Engineer: What surface does this binder cover? The target is a DUF6292 family protein from Nonomuraea, possibly just one domain.

Target: MAELSFHRAHEPYLKAVADAFNAAGLTVGDWFADANDPRDGCITLAEREADGDQRHVAWHEEQGWFYGTSAEDDGGGIRSIWWICDDLLPSPAEVVAAVQLCIAGDHSQATLNHGYYRDAEDDDGFEERLLAYAGSSDE

Starting minibinder: MSEKMRKAYEQALEEVRKYADVFTEEEAIELTRRLFRPVLESEDEELAASKADAGYVLAKALILKEYRRRARQ

Here is the predicted structure of the unmutated complex.
């Protein structure tokens, strides 16, 4: 199946999401999947908000996906965080659609306050769902 | 500042410190404070706590961007 270590098992999923952004015309400038505990990652889009803010689409294995913005350098930093999707592992297309709404200024399907879906140690079938993306590579 | 946010801030500072070839200690502290300034200034501690882990994820993206910017010079 996958040759990825546990700490990198989310990388194929994040890549699938990054690829979906590019396919939808939202250029991925950079992305990472980090071997943290809990695991996380971020996709930074090349296109900016109208005010020049950077656009980030980030994932945390306990809290799910969020759309974040950050100011340009001078005096800037993290500006807003909007939690999107109702699943830790929505399809890549669902993530793109939710972000497109946020980009269009429609936050009706997002929230500013979000709890945790799971603890990273839970034995809940999550790992099997995540590893399914390792087998979906366009080899 | 909530315990979760304090931990997220400290994790971000440690992340900057991994790039000691580019950032002085003073620069690492300043960068981390700048990145978290909007959250640190929030008076809604429950909202700030709920964003702690997300804040750290975004801080990593911004630290990497700043590292690459400086490495080009």
């Amino acid at each position: 199946m996958a040759e990825l270590s546990f700490h990198r098992a989310h990388e194929p999923y994040l890549k699938a999401v990054a690829d979906a952004f590019n396919a939808a015309g939202l250029t991925v400038g950079d992305w990472f999947a980090d071997a943290n505990d809990p695991r996380d990652g971020c996709i930074t889009l090349a296109e900016r908000e109208a005010d020049g803010d950077q656009r980030h689409v980030a994932w945390h294995e306990e809290q799910g996906w969020f759309y974040g913005t950050s100011a340009e350098d001078d005096g800037g930093g993290i500006r807003s965080i909007w939690w999107i999707c109702d699943d830790l592992l929505p399809s890549p297309a669902e993530v793109v659609a939710a972000v497109q709404l946020c980009i269009a200024g429609d936050h009706s399907q997002a929230t500013l306050n979000h709890g945790y879906y799971r603890d990273a140690e839970d034995d809940d079938g999550f790992e099997e769902r995540l590893l399914a993306y390792a087998g979906s590579s366009d080899e | 500042m909530s315990e979760k946010m304090r931990k997220a801030y400290e994790q971000a500072l440690e992340e900057v410190r991994k790039y000691a070839d580019v950032f002085t200690e003073e620069e690492a502290i300043e960068l981390t404070r700048r990145l978290f300034r909007p959250v640190l200034e929030s008076e809604d501690e429950e909202l700030a706590a709920s964003k702690a882990d997300a804040g750290y994820v975004l801080a990593k993206a911004l630290i990497l961007k700043e590292y690459r910017r400086r490495a080009r010079q």

Analyst: It covers a face of strands and adjoining loops, mainly with its third helix. The target offers hydrophobic Phe66, Ile78, Ile81 and Trp83, flanked by acidic Asp30, Asp34 and Asp40. Every structure and outcome here is computed, with nothing measured. Mutations are always in the binder, and the partners they touch belong to the target.

Engineer: The first trial is Arg37Glu+Glu66Gln, where neither original residue holds a lasting contact. Could it cost the binder some grip?

Analyst: No, the predicted grip stays about as before. Gln66 reaches Asp74, while Glu37 stays free. The starting design remains the current lead.

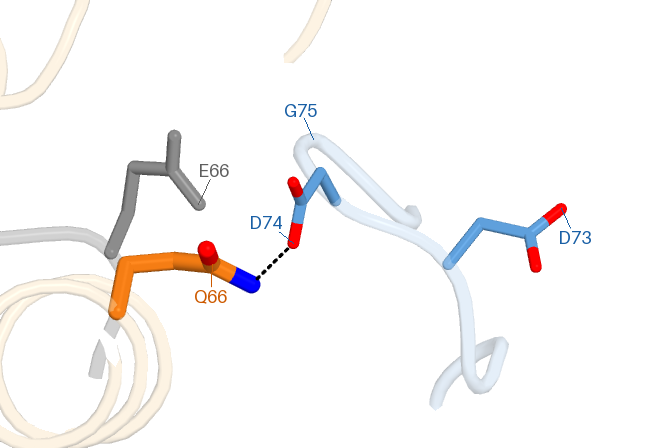
Glu66Gln near target Asp73, Asp74 and Gly75, with the old side chain gray, the new orange and target residues blue. Dashes in these pictures mark polar contacts in a single prediction; the text follows the consensus of the predictions, so the two can differ.

Engineer: In helix two, Pro38 grazes Ile78; in helix three, Lys51 rests on Ile81. How does Pro38Phe+Lys51Gln affect the favourability of binding?

Analyst: It goes up in the prediction, making this the current lead. Phe38 lies against Ile78 and Arg79, and Gln51 hydrogen-bonds to the backbone of Ile81 and Leu112. Either added burial or those bonds could be responsible.

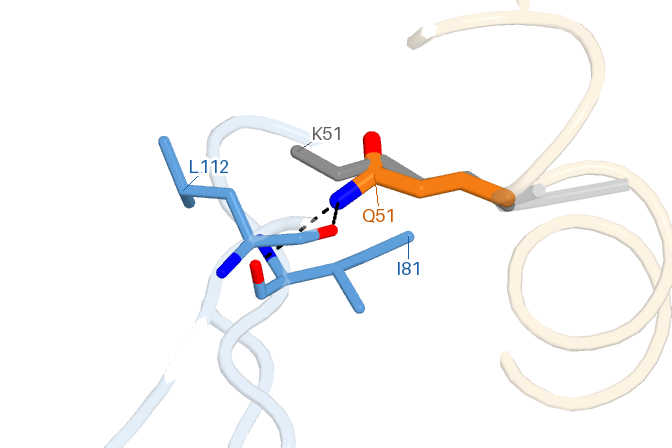
Lys51Gln beside target Ile81 and Leu112.

Engineer: Phe38Asp+Lys60Arg changes that ring and a lysine salt-bridged to Asp34 and Asp40. Keep or toss?

Analyst: Either; modelled binding is about level, so the current lead stays. Arg60 preserves both bridges, while Asp38 only skims Ile78 and Arg79. The ring seems dispensable in this pairing.

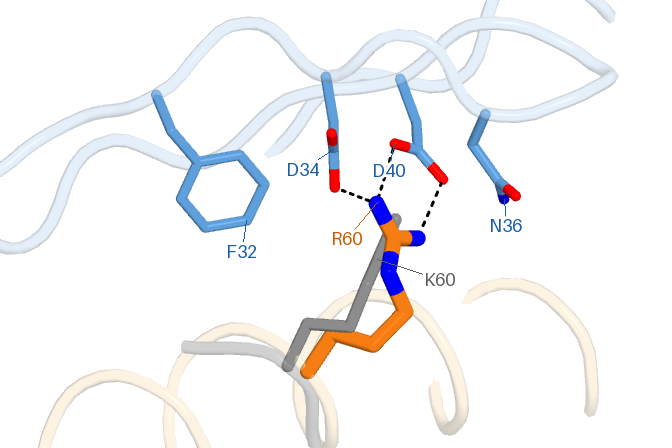
Lys60Arg with target Phe32, Asp34, Asn36 and Asp40.

Engineer: Lys60 has those bridges, and Arg68 has one to Asp30. Is Lys60Tyr+Arg68Tyr a good idea or bad?

Analyst: Bad; predicted binding drops. Tyr60 hydrogen-bonds to Asn36 and Tyr68 brushes Asp34, but the bridges vanish. Neutral rings probably suit this acidic patch less well.

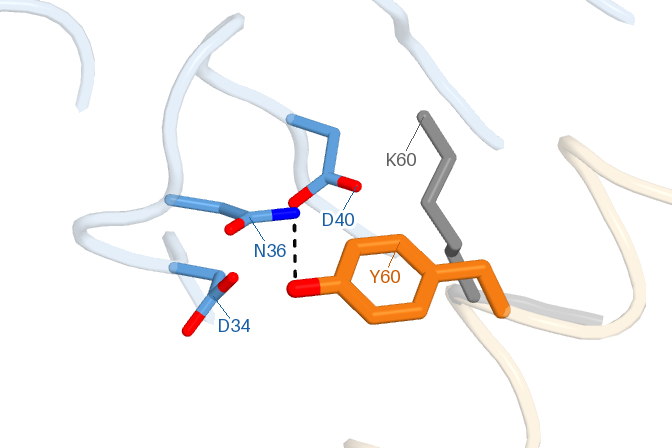
Lys60Tyr near target Asp34, Asn36 and Asp40, with the old binder laid onto the new pose.

Engineer: Arg37 grazes Asp74 and Gly76, and Phe38 covers Ile78 and Arg79. Is Arg37Gly+Phe38His an upgrade?

Analyst: More of a sidegrade, computationally. Gly37 loses touch and His38 retains only glancing contact, suggesting neither original side chain is essential.

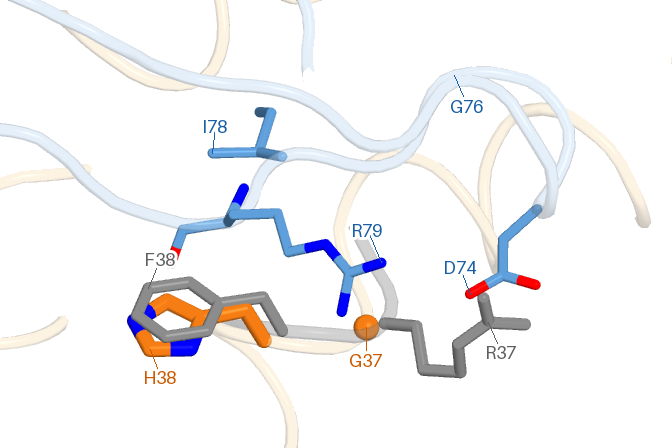
Phe38His+Arg37Gly near target Asp74, Gly76, Ile78 and Arg79.

Engineer: Gln51 has its backbone bonds, and Val57 sits against Asp40 and Phe66. Could Gln51Lys+Val57Ile loosen the grip?

Analyst: No, the modelled grip is much the same. Lys51 gives up those bonds while Ile57 adds contact with His60. The changes may offset each other, or both may matter little.

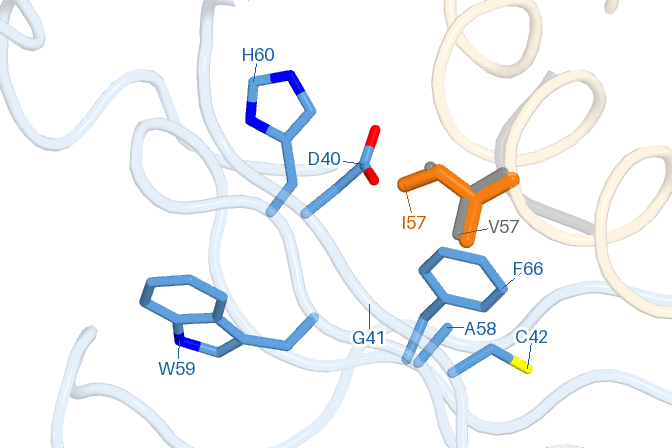
Val57Ile among target Asp40, His60, Phe66 and their neighbours.

Engineer: Leu47 touches Leu112, and Ala61 meets Phe32 and Cys42. What does Leu47Phe+Ala61Asn do to favourability?

Analyst: It is predicted to go down. Phe47 hardly reaches Leu112. Asn61 adds hydrogen bonds to Thr44 and His56, but binder Lys65 loses Gln54. Burying an amide may cost more than it returns, though either mutation could be responsible.

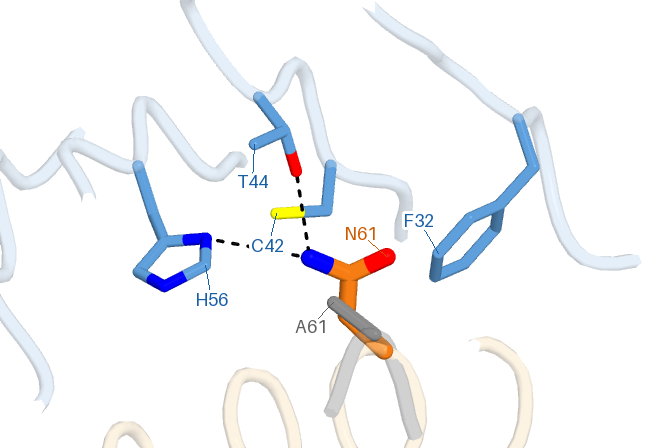
Ala61Asn with target Phe32, Cys42, Thr44 and His56.

Engineer: Arg37Asp+Arg68His replaces the arginine skimming Asp74 and Gly76 and the one bridging Asp30. Keep or toss?

Analyst: Either; predicted binding hardly moves. Neither replacement holds a contact, so the Asp30 bridge looks optional. That points toward position 60 in the earlier double-tyrosine loss.

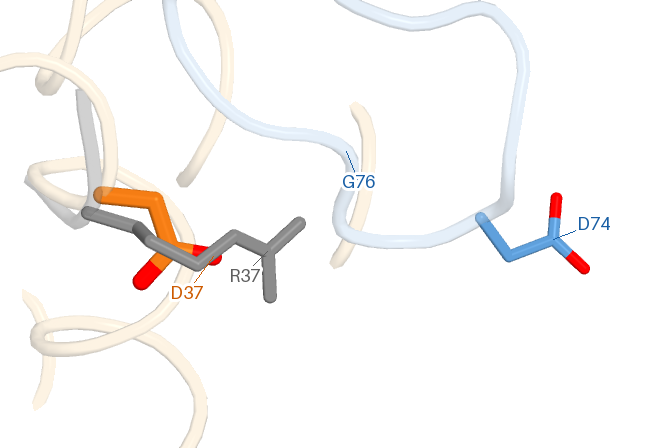
Arg37Asp near target Asp74 and Gly76.

Engineer: Arg37 has that light contact, and Leu62 nestles against Ser70 and Gly77. Good idea or bad, Arg37Tyr+Leu62Arg?

Analyst: Bad; computed affinity falls. Tyr37 stays free, and Arg62 bonds to the backbone of Ala71 and Asp73. Binder Val-sized or larger contacts aside, the notable loss is the backbone hydrogen bond between binder Leu35 and target Ile78. Arginine may disturb the fit along this loop.

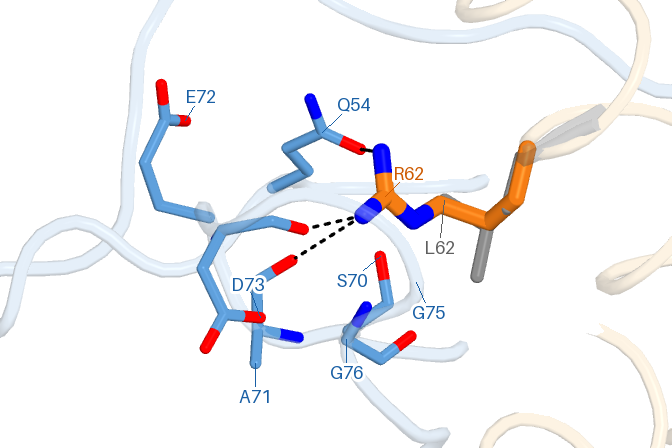
Leu62Arg beside target Ser70, Ala71, Asp73 and nearby residues.

Engineer: Leu58 sits among His56, Phe66, Ile78 and Ile81, with Ala61 against Phe32 and Cys42. Is Leu58Pro+Ala61Val an upgrade?

Analyst: No, a large predicted downgrade, with no reliable bound arrangement. Proline probably disrupts the helix and removes central hydrophobic contact, though valine's share is unknown.

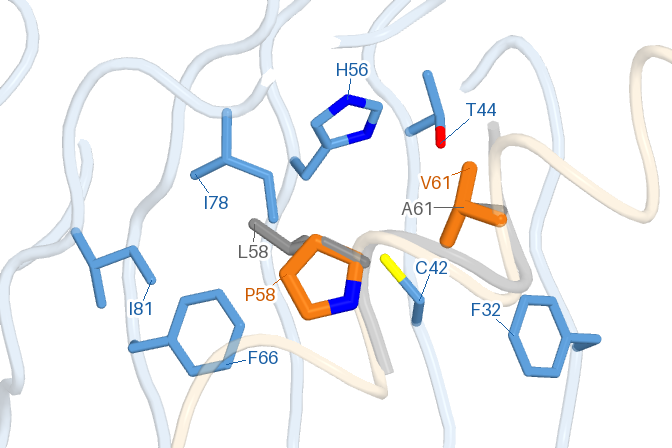
Leu58Pro+Ala61Val with target Phe32, Cys42, His56, Phe66, Ile78 and Ile81.

Engineer: Ala54 faces Phe66, Ile81 and Trp83, next to Leu58's hydrophobic cluster. Could Ala54Trp+Leu58Trp cost some grip?

Analyst: Yes, the predicted grip loosens sharply, and the binder's placement becomes uncertain. Two tryptophans probably overfill this space.

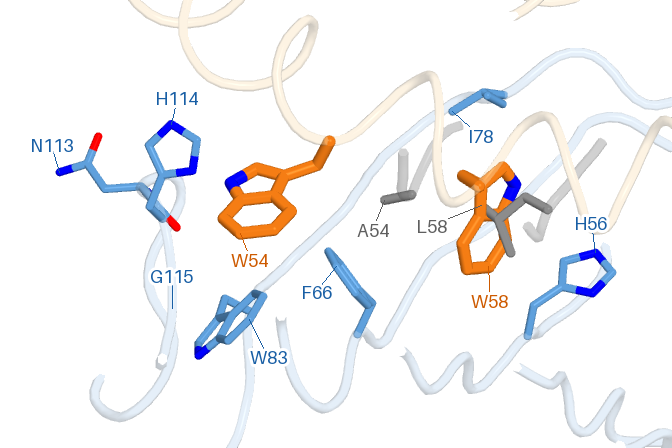
Leu58Trp+Ala54Trp near target His56, Phe66, Ile78 and Trp83.

Engineer: Binder Arg34 leans on Gly75, and Lys60 bridges target Asp34 and Asp40. How does favourability respond to Arg34Gln+Lys60Phe?

Analyst: It falls steeply in the prediction, leaving no trustworthy pose to inspect. Losing the charge at 60 plausibly contributes, but Gln34 may too.

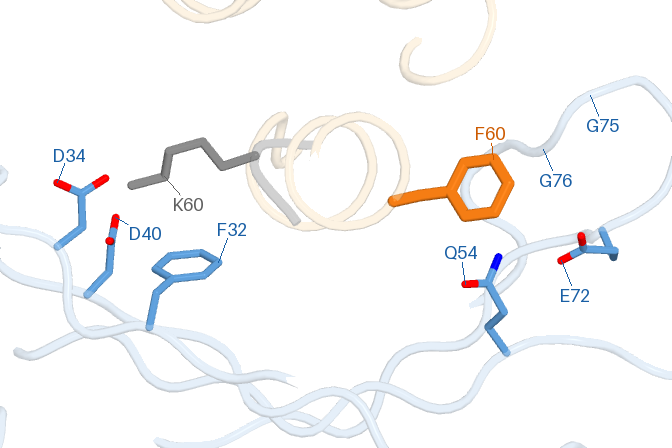
Lys60Phe near target Phe32, Asp34 and Asp40, with the variant laid onto the earlier design's pose.

Engineer: Arg37 skims the Asp74 loop, and Gln51 bonds to Ile81 and Leu112. Keep or toss Arg37Leu+Gln51Thr?

Analyst: Toss; modelled binding worsens. Leu37 is unengaged. Thr51 touches Ile81 without the bonds, and binder Asp53 loses its bond to Tyr116. The lysine variant lost these too and held level, so contacts alone don't explain this.

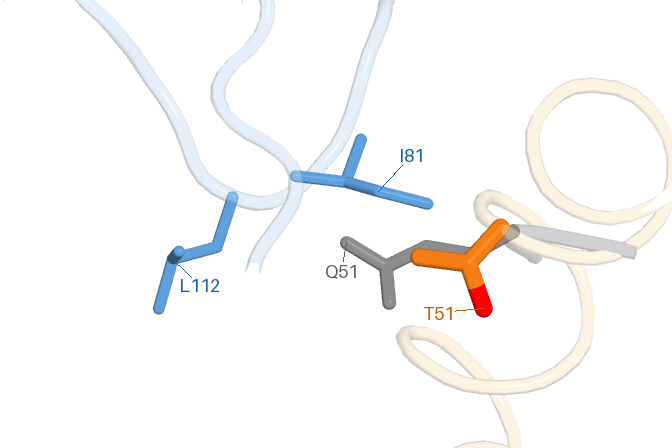
Gln51Thr beside target Ile81 and Leu112.

Engineer: Phe38 lies on Ile78 and Arg79, and Lys60 pairs with the aspartates. Is Phe38His+Lys60Asp a good idea?

Analyst: No, predicted binding drops. His38 hydrogen-bonds to Arg79 and Asp60 to Asn36, but Asp60 now crowds the negative charges of Asp34 and Asp40. With His38 tolerated earlier, repulsion is the likelier cause.

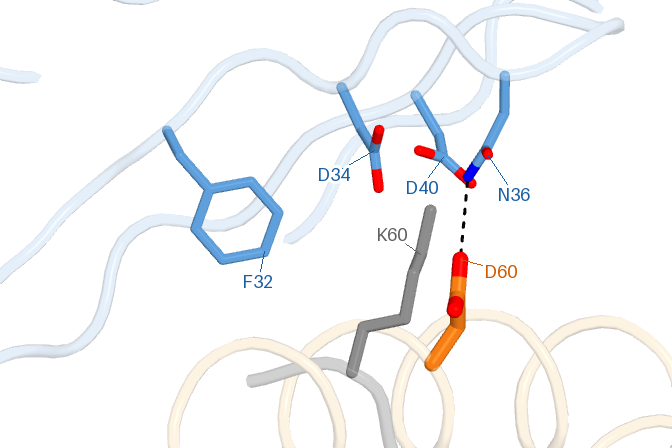
Lys60Asp with target Phe32, Asp34, Asn36 and Asp40.

Engineer: Tyr56 brushes Asn36, and Ala61 touches Phe32 and Cys42. Is Tyr56Val+Ala61Tyr an upgrade?

Analyst: A predicted sidegrade. Val56 loses contact, Tyr61 keeps alanine's partners, and binder Lys60 loses its Asp34 bridge. Position 61 apparently has room for a ring, so size alone hardly explains the losses involving asparagine and valine.

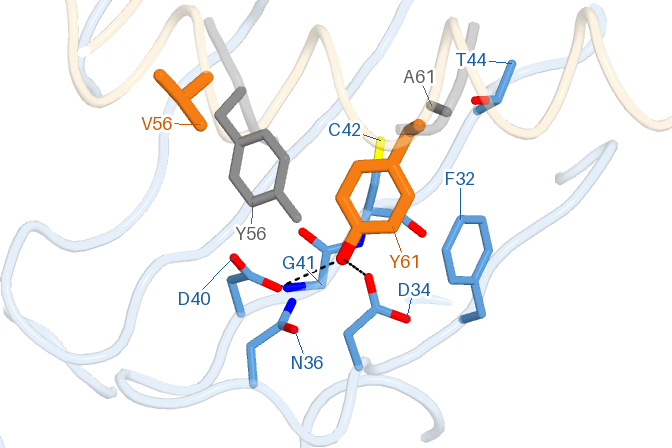
Ala61Tyr+Tyr56Val near target Phe32, Asn36, Cys42 and their neighbours.

Engineer: Leu35 makes a backbone hydrogen bond with Ile78, and Gly55 just grazes Ile78 and Ile81. Could Leu35Val+Gly55Val weaken the grip?

Analyst: No, the predicted grip tightens greatly, and this becomes the current lead. Val35 keeps the bond and now presses against Ile78, as does binder Val39. Val55 still touches only lightly. Together they may seat helix two more snugly, and replacing glycine may stiffen helix three; their shares can't be separated.

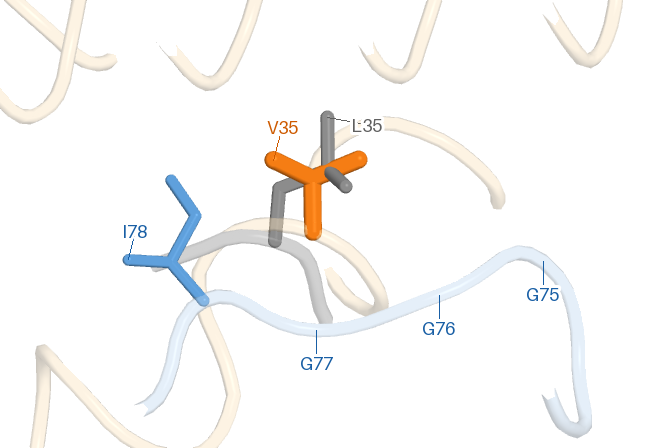
Leu35Val beside target Gly75, Gly76, Gly77 and Ile78.

Engineer: Ala54 faces Phe66, Ile81 and Trp83, while Ala59 skims Ile78. What happens to favourability with Ala54Lys+Ala59Arg?

Analyst: It is predicted to plunge, and no dependable complex emerges. Long, charged side chains probably fit poorly against this hydrophobic patch.

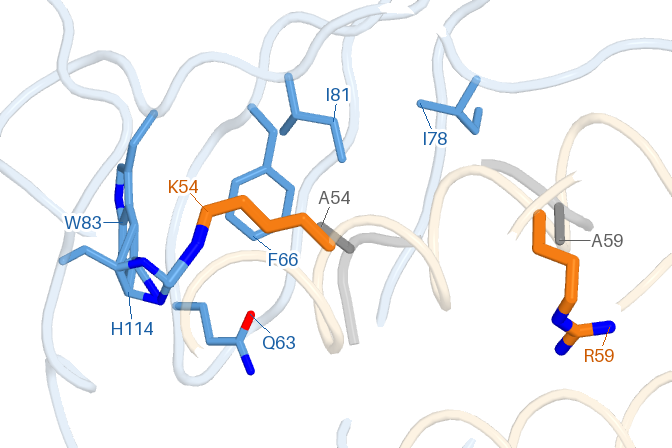
Ala54Lys+Ala59Arg near target Phe66, Ile78, Ile81 and Trp83.

Engineer: Which design comes out best overall?

Analyst: The one carrying Leu35Val+Pro38Phe+Lys51Gln+Gly55Val, with a confidently modelled interface and far better predicted binding than the start.

Final sequence: MSEKMRKAYEQALEEVRKYADVFTEEEAIELTRRVFRFVLESEDEELAASQADAVYVLAKALILKEYRRRARQ

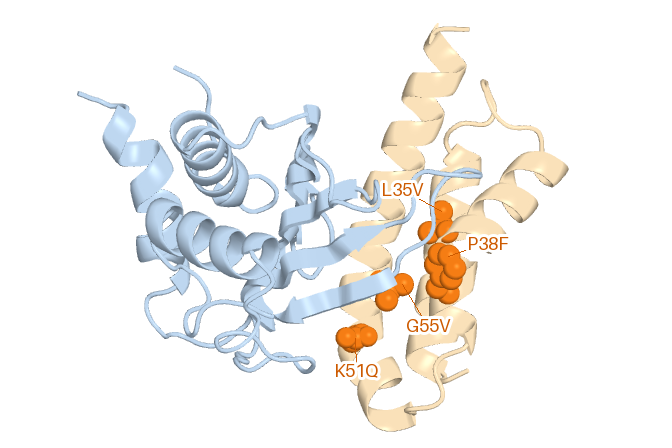
The final complex, with the target pale blue, the binder pale orange and side chains differing from the start as orange spheres.

Engineer: What does this target want from a binder?

Analyst: The predictions favor a hydrophobic centre on helix three: small Ala54, Val57 and Leu58 against the patch around target Phe66, with Leu62 beside the loop. They favor lysine or arginine at binder position 60, facing target Asp34 and Asp40, and valines together at 35 and 55, near target Ile78. Phe38 and Gln51 help as a pair, though each can be replaced in some combinations. Binder position 37 and the Arg68 bridge look flexible.

Since mutations came in pairs, the warnings are inferences: avoid bulk or charge at 54 and 59, proline or tryptophan at 58, aromatic or acidic residues at 60, and arginine at 62. Extra hydrogen bonds alone don't ensure better predicted binding.